# Designing an antibody Fv against Csx3

The target was the CRISPR-associated protein Csx3 from Sulfurimonadaceae, possibly a single domain of it: MIIFTSTKSILNSILITFEIEGGITDPEEVFSTPLPDVPQNMGVILSGRGPIWLYARLVHHFHPARWVAIHDPRIGYIVVQSHVKERHEGEILEGVI

The starting Fv, numbered sequentially along its heavy (H:) and light (L:) chains, was: VH: QVQLVQSGAEVKKPGSSVKVSCKASGGSIRDFIVSWVRQAPGQGLEWMGWINPKYGTTNYAQKFQGRVIITADESSNTAYMELNSLKSEDTAVYYCAKVREDYDDYYINDYTFSLDIWGQGTMVTVSS VL: DIVLTQTPLSLPVSLGDQASISCRSSQSLLLSSGNNYLHWYLQKPGQSPKLLIYKTSERYSGVPDRFSGSGSGTDFTLKISRVEAEDLGVYFCSQGGYDLPFTFGAGTKLELK

The two are predicted to dock like this:
Amino acid sequence: MIIFTSTKSILNSILITFEIEGGITDPEEVFSTPLPDVPQNMGVILSGRGPIWLYARLVHHFHPARWVAIHDPRIGYIVVQSHVKERHEGEILEGVI
Amino acid sequence: QVQLVQSGAEVKKPGSSVKVSCKASGGSIRDFIVSWVRQAPGQGLEWMGWINPKYGTTNYAQKFQGRVIITADESSNTAYMELNSLKSEDTAVYYCAKVREDYDDYYINDYTFSLDIWGQGTMVTVSS
Amino acid sequence: DIVLTQTPLSLPVSLGDQASISCRSSQSLLLSSGNNYLHWYLQKPGQSPKLLIYKTSERYSGVPDRFSGSGSGTDFTLKISRVEAEDLGVYFCSQGGYDLPFTFGAGTKLELK
Repeated sequence: MIIFTSTKSILNSILITFEIEGGITDPEEVFSTPLPDVPQNMGVILSGRGPIWLYARLVHHFHPARWVAIHDPRIGYIVVQSHVKERHEGEILEGVI
Repeated sequence: QVQLVQSGAEVKKPGSSVKVSCKASGGSIRDFIVSWVRQAPGQGLEWMGWINPKYGTTNYAQKFQGRVIITADESSNTAYMELNSLKSEDTAVYYCAKVREDYDDYYINDYTFSLDIWGQGTMVTVSS
Repeated sequence: DIVLTQTPLSLPVSLGDQASISCRSSQSLLLSSGNNYLHWYLQKPGQSPKLLIYKTSERYSGVPDRFSGSGSGTDFTLKISRVEAEDLGVYFCSQGGYDLPFTFGAGTKLELK
């Protein structure tokens, strides 16, 4: 079971944290799990431990958000997609969670 | 082989600040995350925070948020930890340590972080 | 924060004894890879801590094979098959995973009887 939690974060964004119960999942579970609604006119930051294809699904789902970033604890929040001029793909945001 | 050498012992008054240096040799500080860990006399180990010098990004333990500043200077190959508003309970040995990262090819953020190379420690004594 | 509870806090031994130290975590340290982000450090008197075992059971470079780690999830054990004089000191278990901060157990002092 994949559990999502959402909290307000930096730069008018929602931090969406996910946890995979038991630490292991498969494509059937991932693609049958309801995803959080895409927030209007806000950035999205994705955070959690998971397989590469889960992250690909999440970024694809949230692409209509103003921008999408991924939290890497070694680096910060890495912008992977943006629809706005003030946020660049590859930009690193530093936030306090 | 990377080595970490720290600045010397310091005696400070309450309310003051201390800045401890951690100089790397045998490798570039840009290539690894540096953690800071302290140990009060006769006590265990407490993680304070870290810096990724390549990106200049930091993470601090909540206990130290607002009092600690961790920086790195690539030109001197040195990391720094500054602790402000010192109290007597801040009396401790302060260590810098290199973070060893291990990860899985199939899972993103499935990291393990261990501290494989430590500085010699810096005693900071806070007394009136 | 993840709490690590070590037992015993003091472990008196004779040289040549087998020693066993337990570490219990307040939450699972198991990763999807099957690894656990539980590590062991040894701090000898007057010295910095040294990495002994990482990922539960992997011996760090230069660590003798008389040291072994085991466990998964919440329960972990460090064993020393035959204690030598250079093994005396304080052993800390530690966790270092995705969720910061890193935390340490209170330590186990391995000392002569």

Every structure and binding outcome here came from computation, and none from measurement.

## 1. H:N52→D

The H:N52→D variant underperformed the starting design, our first baseline, in predicted binding. In CDR-H2, the asparagine had hydrogen-bonded to the backbone of target R74. With aspartate, the complex could not be modelled with confidence. Aspartate cannot donate a hydrogen bond as an amide can, which may explain the loss.

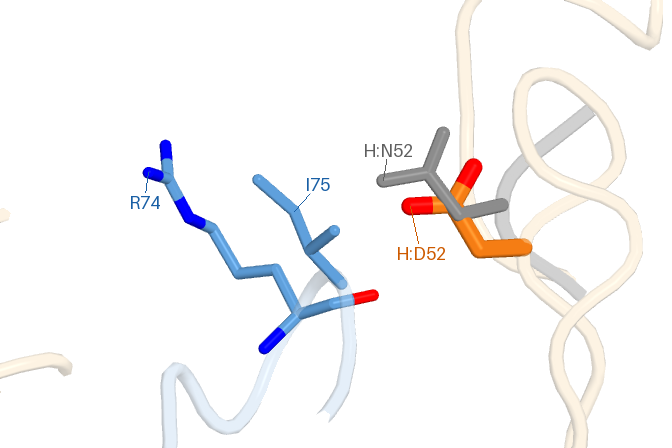
H:N52→D near target R74 and I75, with the old side chain gray, the new one orange and target residues blue. These views use one predicted model apiece and draw its polar contacts as dashes; the description keeps to bonds found in a majority of the models.

## 2. L:L31→S

With L:L31→S in place, the baseline was outperformed as a predicted binder. The CDR-L1 leucine had rested against target R49, which serine only grazed. Meanwhile, H:D110 settled against R49, and H:Y107 reached target I20 and the G23 backbone. Perhaps the smaller side chain left CDR-H3 room to fit. We carried this substitution forward.

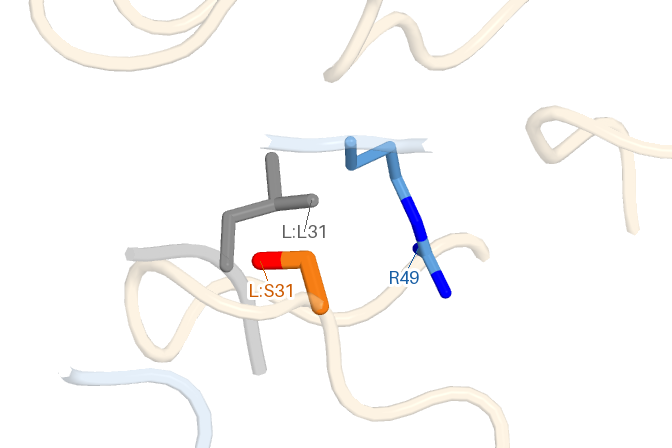
L:L31→S beside target R49.

## 3. H:Y103→R and L:Y98→F

The bottom line on H:Y103→R with L:Y98→F was improved predicted binding. Position H:103, in CDR-H3, made no lasting target contact in either form. In CDR-L3, phenylalanine gave up the tyrosine's hydrogen bonds to target S47, H71 and the G48 backbone, but still lay against G48, R49 and P73. Elsewhere, H:T58 gained a hydrogen bond to target E94, and H:N59 and L:L100 reached target I97. This step alone could not divide the credit, and both substitutions joined the baseline.

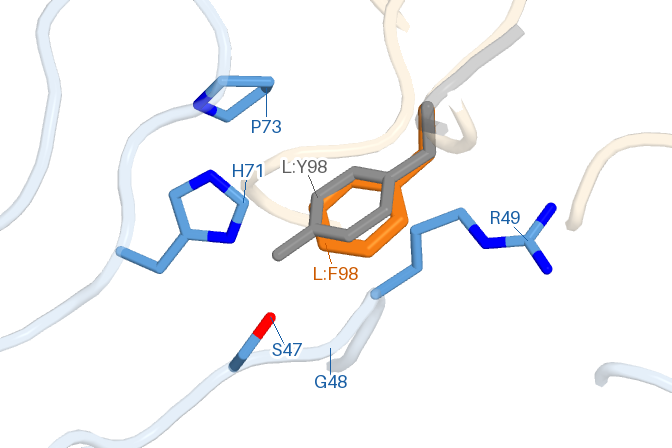
L:Y98→F among target S47, G48, R49, H71 and P73.

## 4. H:Y106→F

H:Y106→F in CDR-H3 had a neutral influence on predicted binding. The tyrosine had no consistent partner on the target, and phenylalanine merely brushed P51. The hydroxyl apparently contributed little, and the baseline stood.

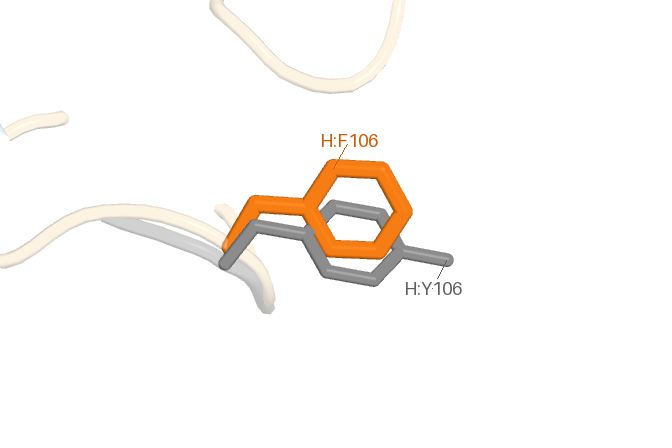
H:Y106→F, with no target residue near enough to be drawn.

## 5. H:Y107→D and H:N109→G

Next came H:Y107→D with H:N109→G, whose predicted binding was weaker than the baseline's. The tyrosine had covered target I20, G23 and R49 through P51, hydrogen-bonding to the backbones of G23 and T25. Aspartate retained only P51. The asparagine had hydrogen-bonded to target Y55 and the backbones of G48 and H71, which glycine, lacking a side chain, no longer did. Either CDR-H3 loss could have been responsible, and we kept neither substitution.

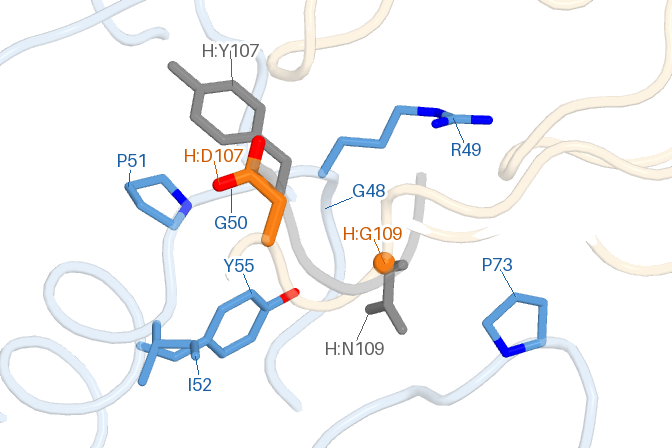
H:Y107→D and H:N109→G near target G48 through I52, Y55 and P73.

## 6. H:Y107→V and H:Y111→E

When the binder carried H:Y107→V and H:Y111→E, its predicted affinity fell. Valine touched only target G50. Also in CDR-H3, H:Y111 had lain against target P73 and R74 and hydrogen-bonded to R74. Glutamate formed a salt bridge with that arginine but lost P73. The new charge pairing seemingly could not make up for removing both rings, so the baseline stayed.

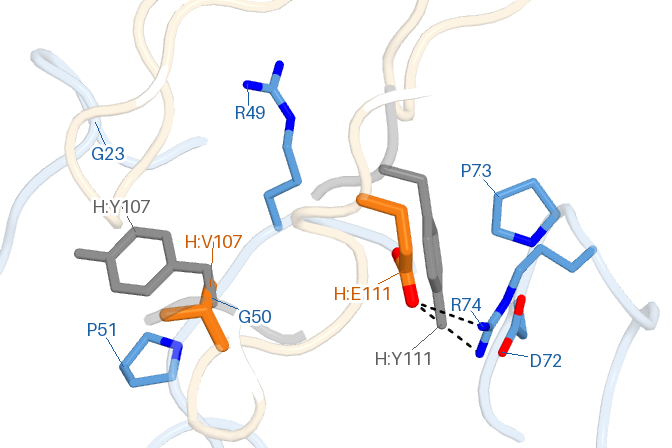
H:Y107→V and H:Y111→E near target G23, R49 through P51, and D72 through R74.

## 7. H:F113→W

The H:F113→W variant paralleled the baseline in predicted binding. The larger CDR-H3 ring traded contact with target R74 for contact with P73. H:N59 gained a hydrogen bond to the P73 backbone, while L:Y37 lost one to target R49. These exchanges appeared to cancel, and phenylalanine remained.

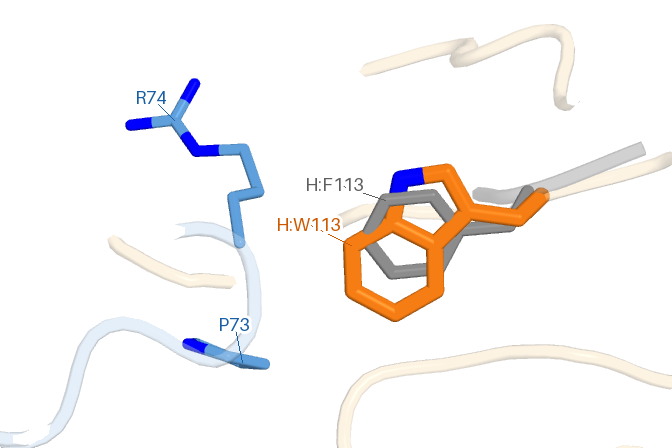
H:F113→W beside target P73 and R74.

## 8. H:D110→S

With H:D110→S introduced, the baseline remained the better predicted binder. The CDR-H3 aspartate had sat against target R49. Serine hardly reached it, and H:Y107 lost its R49 contact too. A negative charge probably suited this spot beside the arginine better than a small neutral group did.

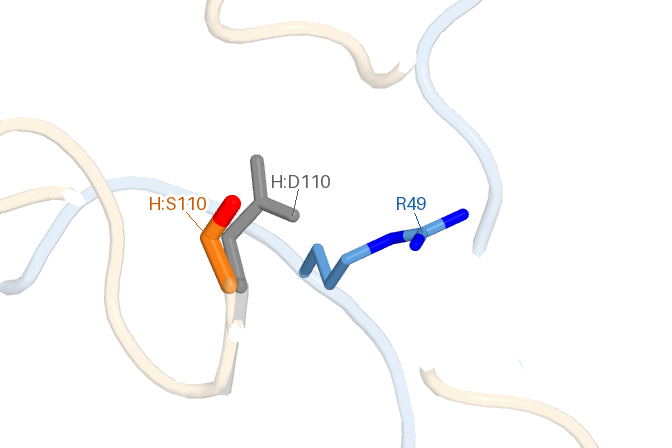
H:D110→S beside target R49.

## 9. H:N109→D

For H:N109→D, the bottom line was far poorer predicted binding. The amide's hydrogen bonds to target G48, H71 and Y55 disappeared, though a backbone bond to G50 formed. The new carboxylate sat near target D72, and H:Y107 lost its hold on I20 and the G23 and T25 backbones. Charge repulsion and the missing hydrogen-bond donor probably both mattered. We kept the asparagine.

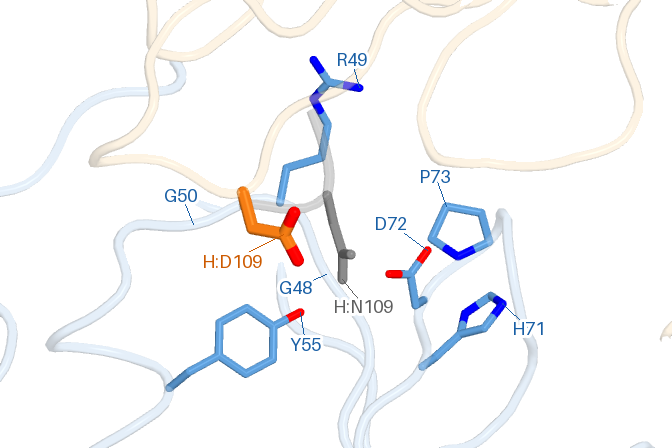
H:N109→D among target G48 through G50, Y55, and H71 through P73.

## 10. H:Y55→T

H:Y55→T in CDR-H2 strongly disfavored predicted binding. The tyrosine had bridged target I75 and I92, whereas threonine reached only I92. It was probably too short to cover this hydrophobic patch, and the baseline stood.

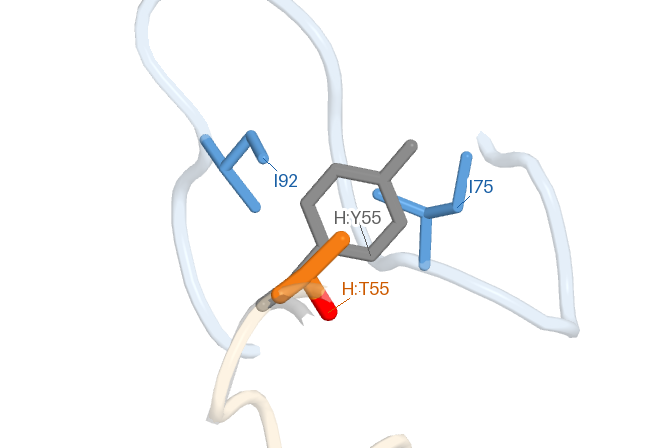
H:Y55→T beside target I75 and I92.

## 11. L:F98→Y

We then assessed the reversion L:F98→Y, and its predicted binding was on par with the baseline's. The hydrogen bonds to target S47, G48 and H71 returned without evident benefit, perhaps because they only repaid the cost of taking a hydroxyl out of water. That pointed to H:Y103→R as the likelier source of the gain in step 3, although no direct contact explained it. Phenylalanine stayed.

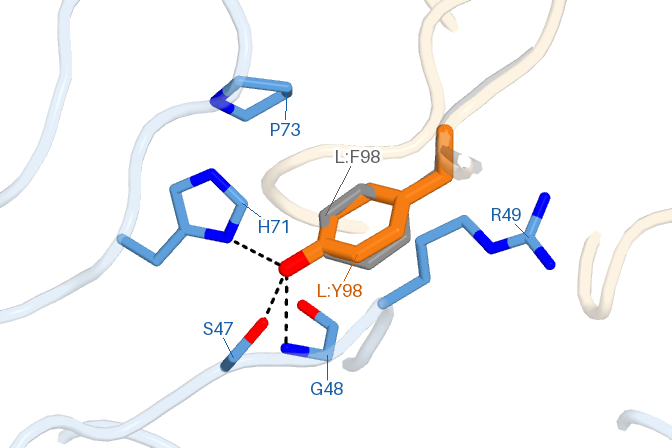
L:F98→Y among target S47, G48, R49, H71 and P73.

## 12. H:E101→D and L:P101→A

Once the binder carried H:E101→D and L:P101→A, its predicted affinity fell sharply. In CDR-H3, aspartate preserved the salt bridge to target R74 but lost the longer glutamate's packing against it. In CDR-L3, alanine lost the proline's faint contact with target I97. The H:T58 side-chain bond to target E94 also vanished. Shorter reach or a looser light-chain loop could have been to blame, and we dropped both substitutions.

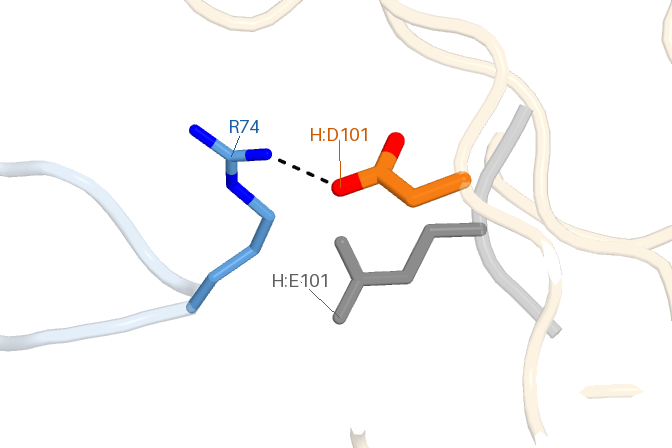
H:E101→D beside target R74.

## 13. H:I108→V and H:Y111→L

The variant with H:I108→V and H:Y111→L badly underperformed the baseline in predicted binding. Like isoleucine, the CDR-H3 valine contacted target I52 and Y55 and kept a backbone hydrogen bond to G50. Leucine still touched target P73 and R74 but could not hydrogen-bond to R74, and H:E101 lost its packing there. The contacts cast suspicion on H:111, but the substitutions were not separated. Neither was kept.

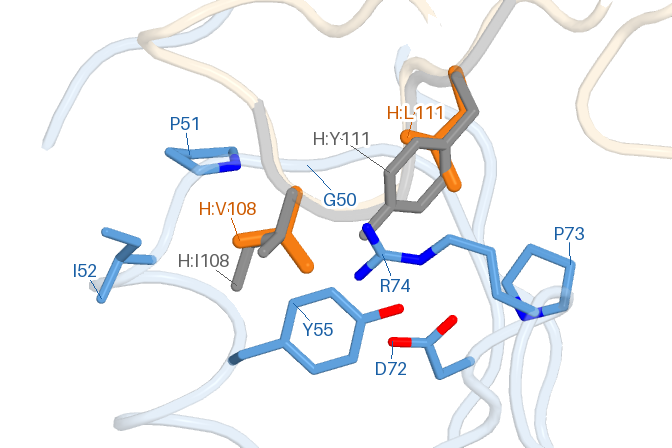
H:I108→V and H:Y111→L near target G50 through I52, Y55, and D72 through R74.

## 14. H:N59→L

With H:N59→L in place, the baseline was surpassed as a predicted binder. The CDR-H2 asparagine had touched only target I97, while leucine spread across G95, V96 and I97. A hydrophobic side chain plausibly suited this nonpolar tail, outweighing lost contacts such as the hydrogen bond from L:Y37 to target R49. This became the new baseline.

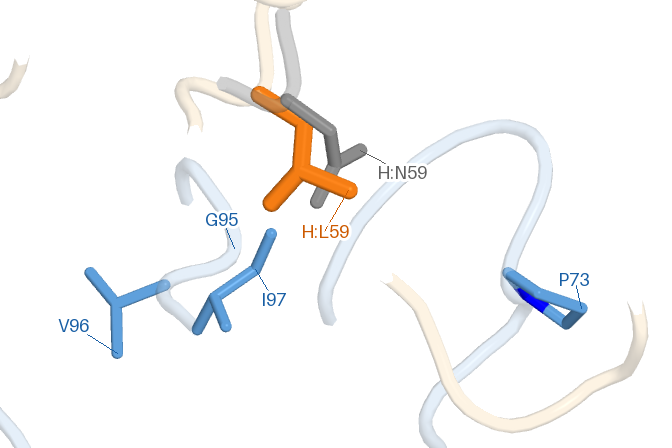
H:N59→L near target P73, G95, V96 and I97.

## 15. H:D110→L

The bottom line on H:D110→L was much poorer predicted binding. In this baseline, the aspartate formed a salt bridge with target R49. Leucine yielded no reliable model of the complex. As with serine earlier, removing the arginine's charged partner was a likely cause, and aspartate stayed.

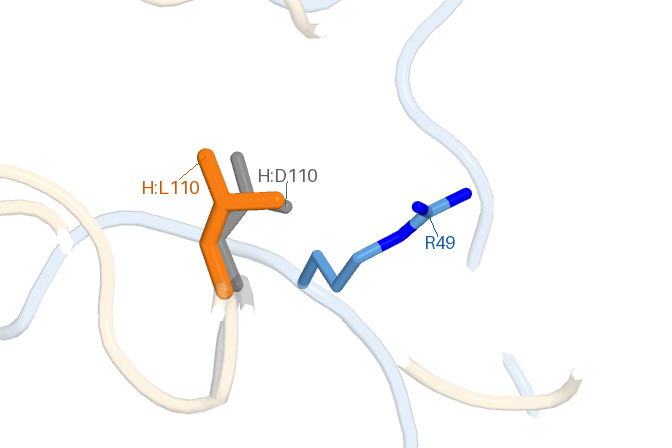
H:D110→L beside target R49.

## 16. H:Y111→K

H:Y111→K in CDR-H3 heavily disfavored predicted binding. The ring's packing on target P73 and R74 and its hydrogen bond gave way to a positive charge close to R74. Repulsion probably added to the damage, but glutamate and leucine had also appeared in weaker designs, suggesting that the tyrosine itself mattered. We retained it.

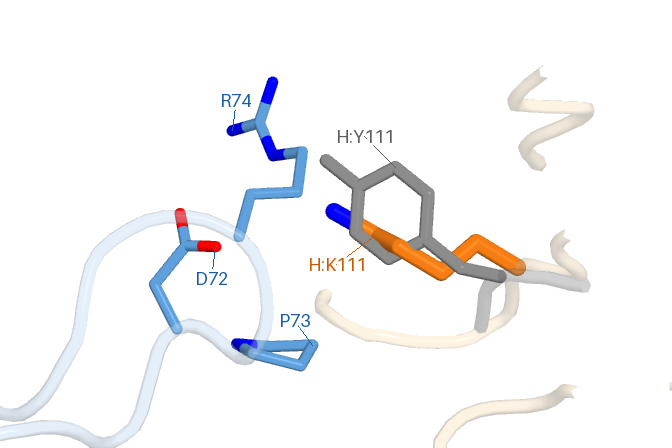
H:Y111→K near target D72, P73 and R74.

## 17. H:Y107→F and H:D110→G

For H:Y107→F with H:D110→G, predicted binding was weaker than the baseline's. Phenylalanine preserved most of the ring's packing but lost the hydrogen bonds to the target's G23 and T25 backbones. Glycine gave up the salt bridge to target R49. Earlier results at H:110 suggested that this loss could have sufficed, leaving the hydroxyl's value unresolved. Neither substitution was kept.

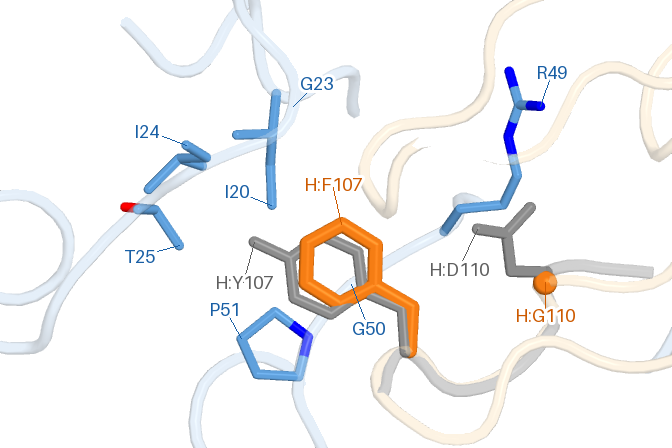
H:Y107→F and H:D110→G near target I20, G23 through T25, and R49 through P51.

## What the predictions favored

The best design came from step 14 and carried L:L31→S, H:Y103→R, L:Y98→F and H:N59→L. Its interface was modelled confidently, and its predicted binding was far better than at the start.

Its sequence was: VH: QVQLVQSGAEVKKPGSSVKVSCKASGGSIRDFIVSWVRQAPGQGLEWMGWINPKYGTTLYAQKFQGRVIITADESSNTAYMELNSLKSEDTAVYYCAKVREDRDDYYINDYTFSLDIWGQGTMVTVSS VL: DIVLTQTPLSLPVSLGDQASISCRSSQSLLSSSGNNYLHWYLQKPGQSPKLLIYKTSERYSGVPDRFSGSGSGTDFTLKISRVEAEDLGVYFCSQGGFDLPFTFGAGTKLELK

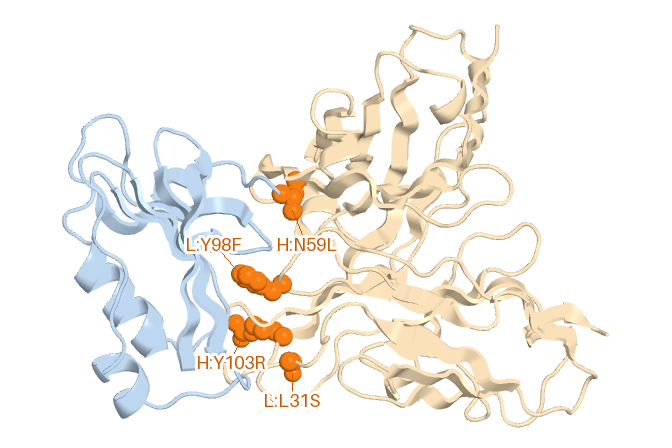
The final complex, with the target pale blue, the binder pale orange and side chains that differ from the start shown as orange spheres.

So what did Csx3 want? The predictions favored an acidic partner for each of its interface arginines, H:D110 for R49 and H:E101 for R74, with H:Y111 also lying against R74. They favored a neutral amide at H:109, where target D72 was close, and another at H:52, by the R74 backbone. The target's nonpolar surfaces were best served by H:Y55 over I75 and I92, H:L59 along G95 through I97, and H:Y107 and H:I108 around G50 through I52, although H:107, H:108 and H:101 were changed only in pairs.

Away from these anchors, the predictions preferred a small serine at L:31 and probably arginine at H:103, and they accepted either ring tried at L:98, H:106 and H:113. The things to avoid were like charges beside target D72 or R74, an acid at H:52, a neutral residue at H:110, and a short side chain where an aromatic ring had covered the surface.